# Redesigning a Minibinder Against a Guanylate Kinase-like Domain

The target is a guanylate kinase-like domain-containing protein from the Patescibacteria group. The binder is a 90-residue minibinder.

Target sequence: MRLINFEMSKFLLLLGASGVGKSTIINELKKLDPRFVYISPFMTRPLREGEDEKVSVDKETFKELEDAGKFVIVNELYGISYGTPYEPIVDAFDSGNFPVLDFPISRLDVVKKIFPGQLYIVYVYPPSLEILRERLKSRPERMRESEEEIERMGESKETFELSVVNHEGHTKEVAETIYRGYLESLTKESKE

Starting binder sequence: DDDVEVEGDEGIGAMIHKDGDEYHILIFHDRNLWVLEIEESELDDRDIEVDEPIVIRDPNAPRNARVRVRRNGVTVEVEVDGERLRIRVR

Structure prediction before any mutation:
């Protein structure tokens, strides 16, 4: 038996529709502070173009990993399973790093229950739906998913620490705003 | 969707994982991650009890909180009572 204590930062939780530029924001955050570490999810769908930081596995492998206790959270959306790995989270906190999660608004209530008081939540808006549609016009399945996420956001009563608009050409400024807010959240007392 | 049961107060969390022949219990409280590593054979013989001083990082964090988690026949109870962190695994 061994008990170990780590000081934990907060999870930086980035929400927003596919195509709004979350991965670009994460890359800018890493340039600002290399302690930001994206926690790569395992999932049972194929990788999409540009998803080189996610892990695609078949359903049999996913079940093997789940049965082996490798995930802190498992969820299913439209027949696709997602698993958040335990070990990279522990490694991030052991190294004094800032774990970053990308998660759908429809499952935010589950994440809040699992990590009570440990989240800094940022919602990323596109500049407009027209710009988002233009980015995804060759991928109608992704456009439908993005529109559903936006609709779920409009229906949600969830609250965020920060909401930002990722205007074209301004991702560095957006990342700086997120970074400043995140750091302040680590040092400020909870408000009543 | 699985047999995980969680009951407890705000501001404290716990999770049960199995990594090979070990249980890894994660406990979240006041910007602390506690990881309790228990060999499966230790739990077969007796309940595991741990009593440690808490670590206070945020003066507004709850000083009296408890959580209970059950997963796959293993029950973890965690209590913070102002000055002590108590963990029971059975």
């Amino acid at each position: 038996m061994r008990l170990i204590n780590f000081e934990m930062s907060k999870f930086l939780l980035l929400l927003g529709a596919s195509g709004v530029g979350k991965s670009t924001i994460i890359n800018e955050l890493k340039k600002l502070d290399p302690r930001f570490v994206y926690i790569s999810p395992f999932m049972t769908r194929p990788l999409r173009e540009g998803e080189d930081e996610k892990v695609s596995v078949d359903k049999e492998t996913f079940k093997e990993l789940e049965d082996a206790g490798k995930f802190v959270i498992v969820n299913e959306l439209y027949g696709i399973s997602y698993g958040t790995p335990y070990e990279p989270i522990v490694d991030a906190f052991d190294s004094g790093n800032f774990p970053v999660l990308d998660f759908p608004i429809s499952r935010l209530d589950v994440v809040k229950k699992i990590f009570p008081g440990q989240l800094y939540i940022v919602y990323v808006y596109p500049p407009s739906l027209e710009i988002l549609r233009e980015r995804l016009k060759s991928r109608p399945e992704r456009m439908r998913e993005s529109e559903e996420e936006i609709e779920r956001m409009g229906e949600s009563k969830e609250t965020f620490e920060l909401s930002v608009v990722n205007h074209e050409g301004h991702t560095k400024e957006v990342a700086e705003t997120i970074y400043r807010g995140y750091l302040e959240s680590l040092t400020k007392e909870s408000k009543e | 969707d699985d047999d995980v049961e969680v009951e407890g107060d705000e501001g404290i969390g716990a999770m049960i994982h199995k990594d090979g022949d070990e249980y890894h219990i994660l406990i979240f409280h006041d910007r602390n991650l506690w990881v309790l590593e228990i060999e499966e054979s230790e739990l077969d013989d007796r309940d595991i009890e741990v009593d440690e001083p808490i670590v206070i990082r945020d003066p507004n964090a709850p000083r009296n909180a408890r959580v209970r988690v059950r997963r796959n026949g293993v029950t973890v109870e965690v209590e913070v009572d102002g000055e002590r962190l108590r963990i029971r695994v059975r």

The structures and binding effects here are all computed, not measured, and whether any of these designs really binds is unknown.

The site combines a strand at the start of the target (Arg2 to Glu7), the neighbouring Met8 loop, and a surface that includes Phe71, Val72, Tyr86, Val90 and Phe115. In the starting model, binder strand 4 runs along the target strand: Leu33, Val35 and Glu37 pair through their backbones with the target's Phe6, Ile4 and Arg2. Binder strands 2 and 3 cover the second surface, where Met15 and His17 meet Val72. At the edges, binder Asp19 forms a salt bridge with Lys70, and binder Arg57 forms one with Glu7.

Each round makes one mutation in the current lead. The mutant becomes the lead only if it is predicted to bind better.

## Round 1: His17 to Phe

**Problem.** Say we engineer His17 to Phe into strand 2 of the binder. Gain, loss, or no real change in binding?

**Solution.** A gain is predicted, and the mutant becomes the current lead. His17 packs on the target's Val72 and Tyr86. Phe17 keeps both and adds Phe71. A nonpolar aromatic ring probably suits this greasy, ring-rich patch better than a polar imidazole. Elsewhere, Arg71 of the binder now hydrogen-bonds to the backbone of Phe71, while Met15 loses its packing on Val72 and Phe115.

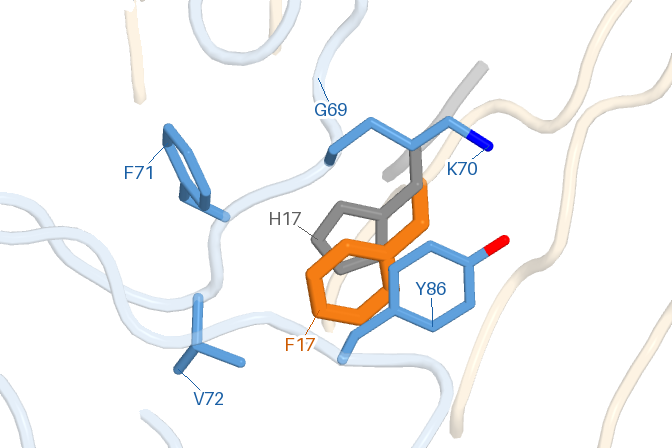
Close-up of His17 to Phe, with the old side chain in gray, the new one in orange and target residues Gly69, Lys70, Phe71, Val72 and Tyr86 in blue. Throughout, dashed lines are the polar contacts of just the one model drawn; the text counts only contacts that most of the models share.

## Round 2: Arg57 to Tyr

**Problem.** Does Arg57 to Tyr, in a binder loop, give better predicted affinity for the target than the current lead has?

**Solution.** No, the predicted affinity is far poorer, and the lead stays. Arg57 holds a salt bridge with the target's Glu7. The model cannot place Tyr57 reliably, so no replacement contact can be claimed. The likely cost is charge: tyrosine is neutral and cannot pair with an acid as arginine does.

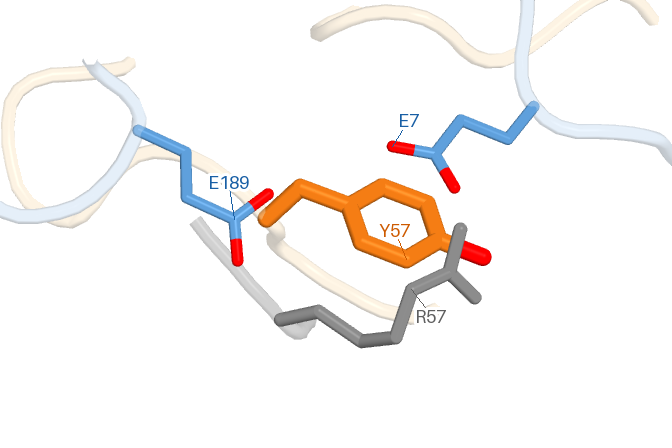
Close-up of Arg57 to Tyr, with target residues Glu7 and Glu189.

## Round 3: Phe17 to Tyr

**Problem.** Would Phe17 to Tyr, on strand 2, be a gain or a loss for predicted binding to the target?

**Solution.** A loss is predicted, so Phe17 stays. Tyr17 packs on the same three target residues as Phe17 does: Phe71, Val72 and Tyr86. The listed contacts therefore do not explain the drop. One possibility is that the added hydroxyl is poorly served in a mostly nonpolar patch. Arg57 even regains a hydrogen bond to Asn5, though Leu33 loses a backbone bond to that residue.

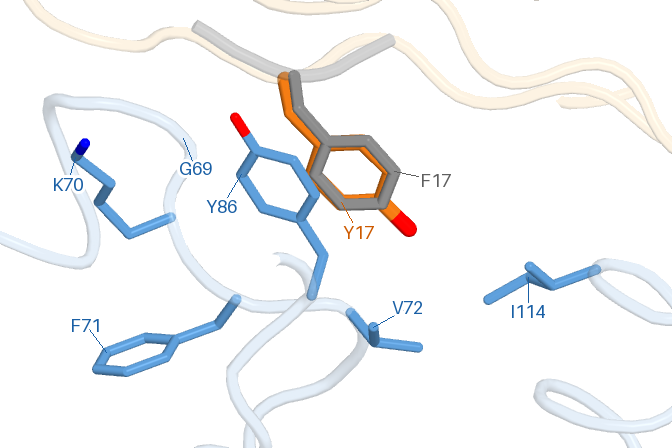
Close-up of Phe17 to Tyr, with target residues Gly69, Lys70, Phe71, Val72, Tyr86 and Ile114.

## Round 4: Glu37 to Ser

**Problem.** Say we engineer Glu37 to Ser into strand 4 of the binder. Gain, loss, or no real change in binding?

**Solution.** A loss is predicted, and the lead is unchanged. Glu37 pairs with the target's Arg2 through its backbone. Ser37 keeps that pairing and also packs on Arg2, so the local picture looks no worse. The visible losses lie elsewhere: His24 lets go of Tyr86, and Leu26 of Val90. Serine does give up a negative charge near a positive arginine, which may contribute.

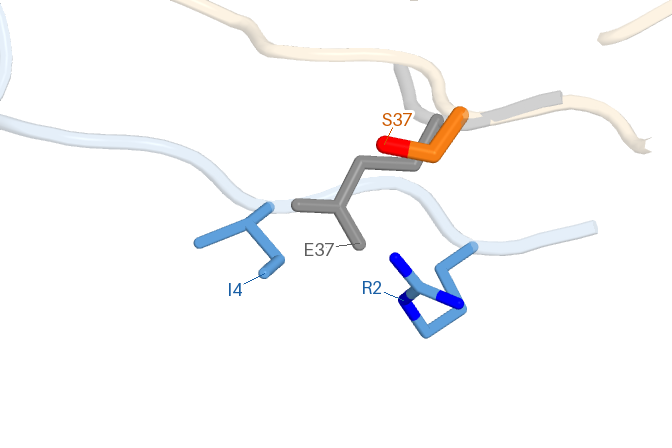
Close-up of Glu37 to Ser, with target residues Arg2 and Ile4.

## Round 5: Val35 to Ile

**Problem.** Does Val35 to Ile, also on strand 4, give better predicted affinity for the target than the current lead has?

**Solution.** No, poorer affinity is predicted, and Val35 remains. Val35 pairs with the target's Ile4 through its backbone and packs on Phe6. Ile35 does both and reaches Val90 as well. Perhaps the extra bulk crowds its surroundings, since Arg71 loses its bond to the backbone of Phe71. The local contacts alone would not have foretold a loss.

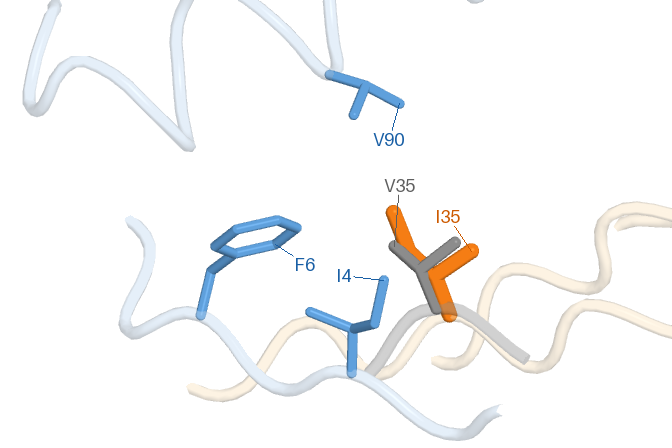
Close-up of Val35 to Ile, with target residues Ile4, Phe6 and Val90.

## Round 6: His24 to Ile

**Problem.** Would His24 to Ile, on strand 3, be a gain or a loss for predicted binding to the target?

**Solution.** A large loss is predicted, and His24 is kept. His24 both hydrogen-bonds to and packs on the target's Tyr86. Ile24 has no dependable placement in the model. Its side chain is greasy but cannot hydrogen-bond, so it could not replace the polar half of that interaction.

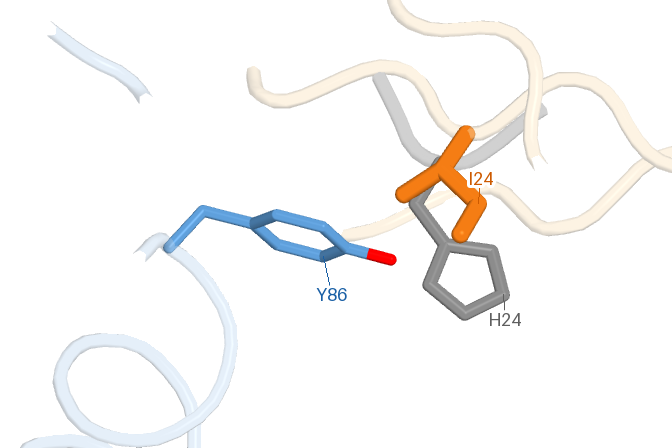
Close-up of His24 to Ile, with target residue Tyr86.

## Round 7: Glu37 to Phe

**Problem.** Say we engineer Glu37 to Phe into strand 4 of the binder. Gain, loss, or no real change in binding?

**Solution.** A large gain is predicted, and this mutant is the new current lead, carrying Phe17 and Phe37 together. The backbone pairing with the target's Arg2 survives, and Phe37 adds packing on Arg2 and Ile4, where Glu37 had none. A large nonpolar ring can cover Ile4 in a way a charged side chain does not, which probably helps. Nearby, Val35 also begins to pack on Ile4.

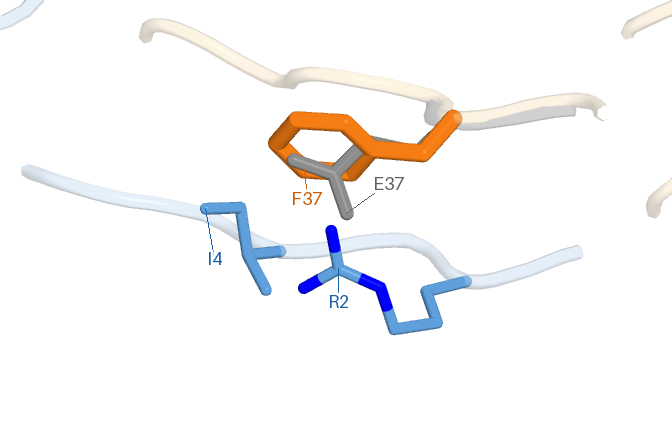
Close-up of Glu37 to Phe, with target residues Arg2 and Ile4.

## Round 8: Phe17 to Trp

**Problem.** Does Phe17 to Trp, on strand 2, give better predicted affinity for the target than the current lead has?

**Solution.** No, far poorer affinity is predicted, and Phe17 stays. Phe17 packs on the target's Phe71, Val72 and Tyr86, whereas Trp17 cannot be positioned with confidence. Tryptophan is aromatic too, so aromaticity alone is not enough here. Its larger size may be what the patch cannot accommodate.

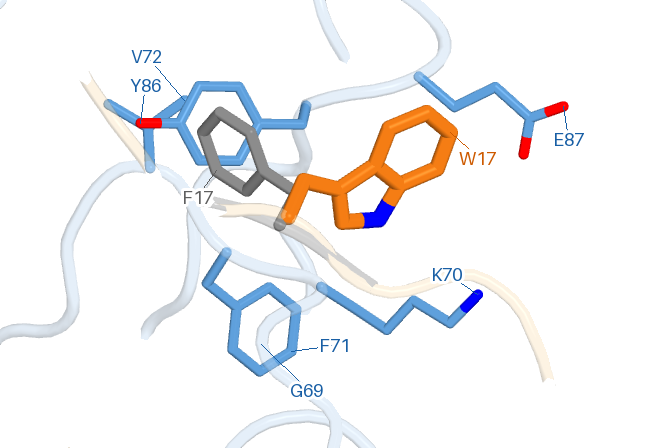
Close-up of Phe17 to Trp, with target residues Gly69, Lys70, Phe71, Val72, Tyr86 and Glu87.

## Round 9: His24 to Arg

**Problem.** Would His24 to Arg, on strand 3, be a gain or a loss for predicted binding to the target?

**Solution.** A large loss is predicted, so the lead stands. Arg24 still packs on the target's Tyr86 and gains a salt bridge with Glu87, but the hydrogen bond to Tyr86 goes. The new charge pair evidently does not compensate in the prediction. Contacts further off also disappear, including Lys18's backbone pairing with Gly69 and Arg71's bond to the backbone of Phe71.

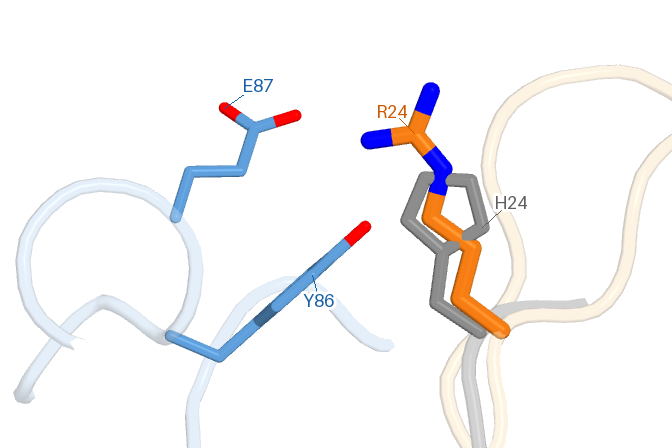
Close-up of His24 to Arg, with target residues Tyr86 and Glu87.

## Round 10: Leu26 to Phe

**Problem.** Say we engineer Leu26 to Phe into strand 3 of the binder. Gain, loss, or no real change in binding?

**Solution.** A large loss is predicted, and Leu26 remains. Leu26 packs on the target's Val90. Phe26 is just as nonpolar, yet its position in the model is too uncertain to read. Since greasiness is preserved, the bulkier ring is the more likely problem.

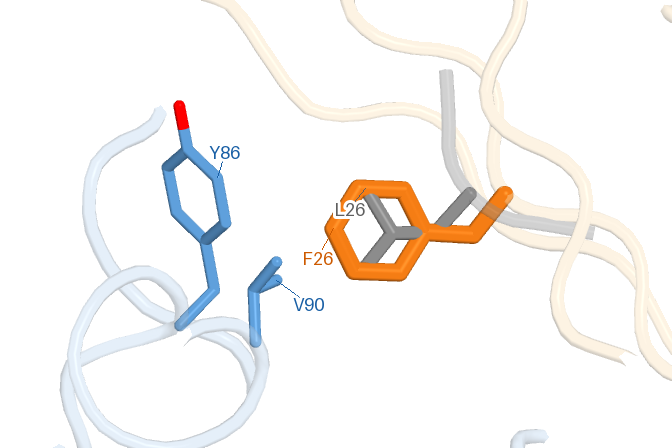
Close-up of Leu26 to Phe, with target residues Tyr86 and Val90.

## Round 11: Phe28 to His

**Problem.** Does Phe28 to His, on strand 3, give better predicted affinity for the target than the current lead has?

**Solution.** No, the predicted affinity is far poorer, and Phe28 is retained. Phe28 packs on the target's Met8 and Phe115, both nonpolar. His28 settles into no trustworthy position. Histidine is smaller and more polar, so it probably makes a weaker partner for this pair.

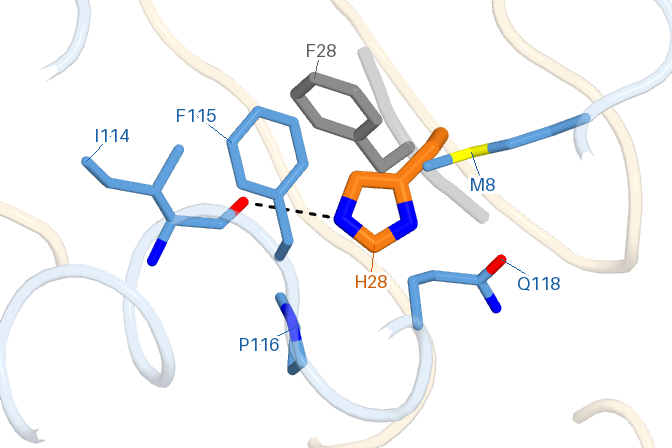
Close-up of Phe28 to His, with target residues Met8, Ile114, Phe115, Pro116 and Gln118.

## Round 12: Arg71 to Lys

**Problem.** Would Arg71 to Lys, on strand 6, be a gain or a loss for predicted binding to the target?

**Solution.** A large loss is predicted, and Arg71 stays. The arginine side chain hydrogen-bonds to the backbone of the target's Phe71. Lys71 only grazes Gly69. Both residues are positive, so charge is not the difference; arginine's greater capacity for hydrogen bonds may be. Binder Phe17 also loses its packing on Phe71.

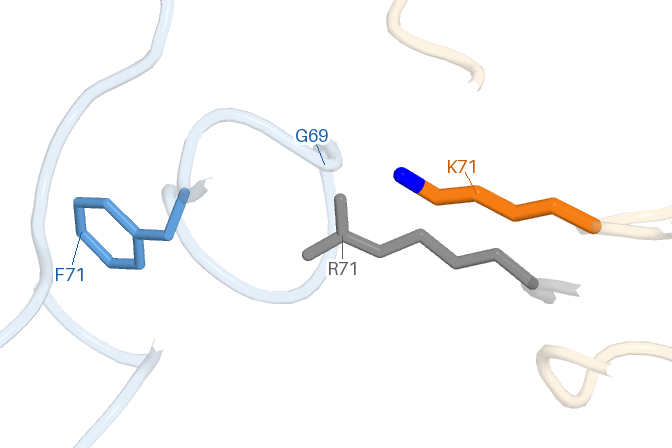
Close-up of Arg71 to Lys, with target residues Gly69 and Phe71.

## Round 13: Lys18 to Glu

**Problem.** Say we engineer Lys18 to Glu into strand 2 of the binder. Gain, loss, or no real change in binding?

**Solution.** A large loss is predicted, and the lead holds. Lys18 works through its backbone, which bonds to the target's Gly69 and Lys70. With Glu18 those bonds vanish, leaving only faint contact with the area. Charge does not readily explain this, because a glutamate near Lys70 might have been expected to help.

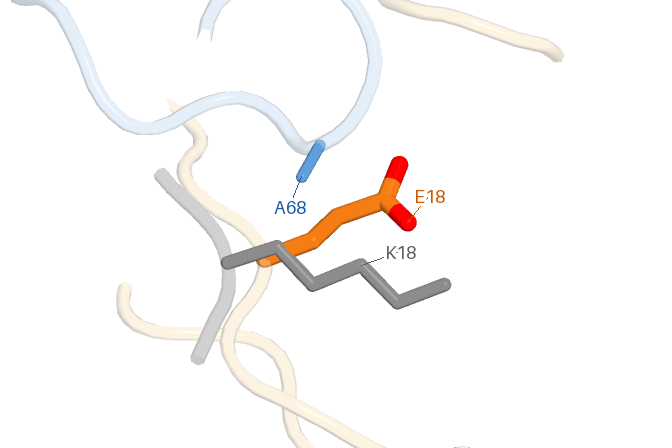
Close-up of Lys18 to Glu, with target residue Ala68.

## Round 14: Phe37 to Trp

**Problem.** Does Phe37 to Trp, on strand 4, give better predicted affinity for the target than the current lead has?

**Solution.** No, far poorer affinity is predicted, and Phe37 stays. Trp37 keeps the backbone pairing with the target's Arg2 and the packing on Arg2 and Ile4. The one nearby loss is Val35's packing on Ile4. That seems small for so large a drop; tryptophan's extra size may strain the fit.

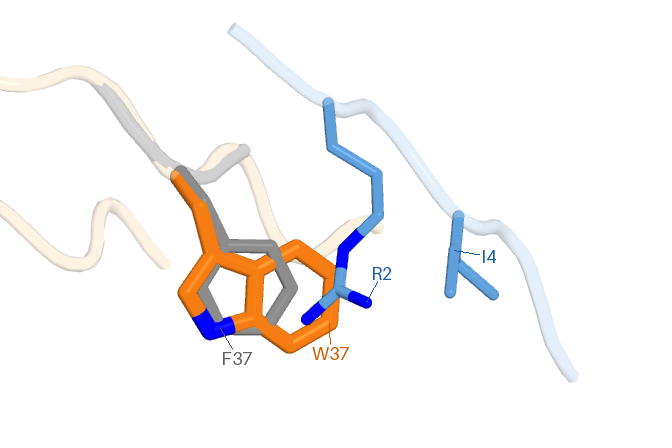
Close-up of Phe37 to Trp, with target residues Arg2 and Ile4.

## Round 15: Phe37 to Tyr

**Problem.** Would Phe37 to Tyr, on strand 4, be a gain or a loss for predicted binding to the target?

**Solution.** A large loss is predicted, and the lead is unchanged. Tyr37 also preserves the contacts with Arg2 and Ile4, so they cannot account for the result. Tyrosine's added polar hydroxyl is one suspect. Further away, Lys18 loses its backbone pairing with Gly69, and Arg71 its bond to the backbone of Phe71.

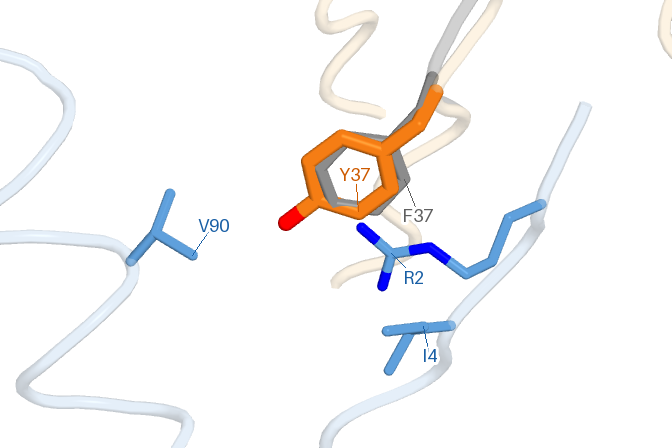
Close-up of Phe37 to Tyr, with target residues Arg2, Ile4 and Val90.

## Round 16: Asn60 to Ser

**Problem.** Say we engineer Asn60 to Ser into a binder loop. Gain, loss, or no real change in binding?

**Solution.** No real change is predicted, and the lead keeps Asn60. Asn60 packs on the target's Glu192, while Ser60 makes no lasting contact. That packing probably contributes little.

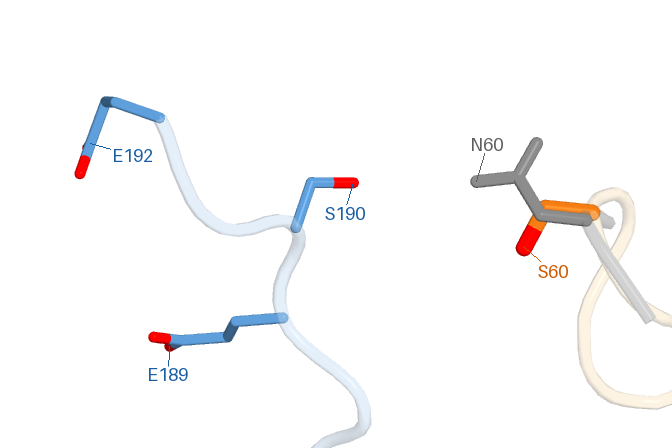
Close-up of Asn60 to Ser, with target residues Glu189, Ser190 and Glu192.

## The final design

The best design overall is the lead from round 7, which differs from the start by His17 to Phe and Glu37 to Phe. It is predicted to bind far better than the starting design, and its interface is modelled with confidence.

Final binder sequence: DDDVEVEGDEGIGAMIFKDGDEYHILIFHDRNLWVLFIEESELDDRDIEVDEPIVIRDPNAPRNARVRVRRNGVTVEVEVDGERLRIRVR

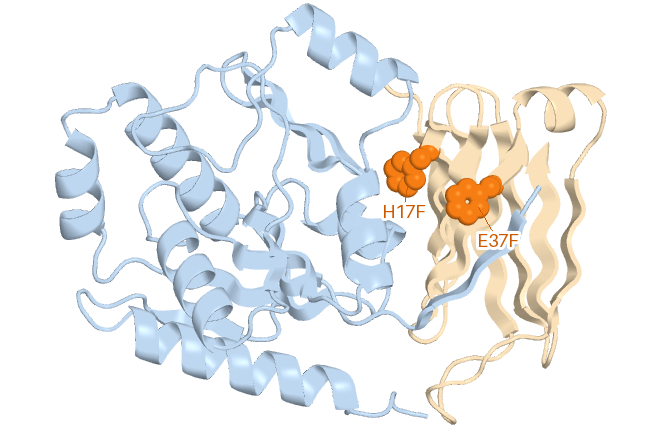
The whole final complex, with the target in pale blue, the binder in pale orange and the side chains that differ from the start as orange spheres.

## What this target wants from a binder

The predictions favor a strand that pairs with the target's Arg2, Ile4 and Phe6, with nonpolar side chains of the right size along it. At position 37, phenylalanine outranks glutamate, serine, tryptophan and tyrosine; at 35, valine outranks isoleucine. Against Phe71, Val72 and Tyr86, position 17 again favors phenylalanine over histidine, tyrosine and tryptophan. Leucine at 26 and phenylalanine at 28 serve the Val90 and the Met8 and Phe115 contacts better than the single alternative tried at each.

Some positions call for specific polar chemistry. Histidine at 24 is favored over isoleucine and arginine, consistent with a need both to pack on and to hydrogen-bond with Tyr86. Arginine at 57 suits Glu7, and arginine at 71 suits the backbone of Phe71 better than lysine does. Lysine at 18 is favored over glutamate, though its recorded bonds come from its backbone and the reason is unclear. Position 60 appears tolerant, at least of serine.

The predictions advise against adding bulk or a hydroxyl to a ring that already fits, and against trading a paired polar group for a greasy one. They also caution against judging a mutation by its local contacts alone: several variants keep or even add contacts and still rank worse.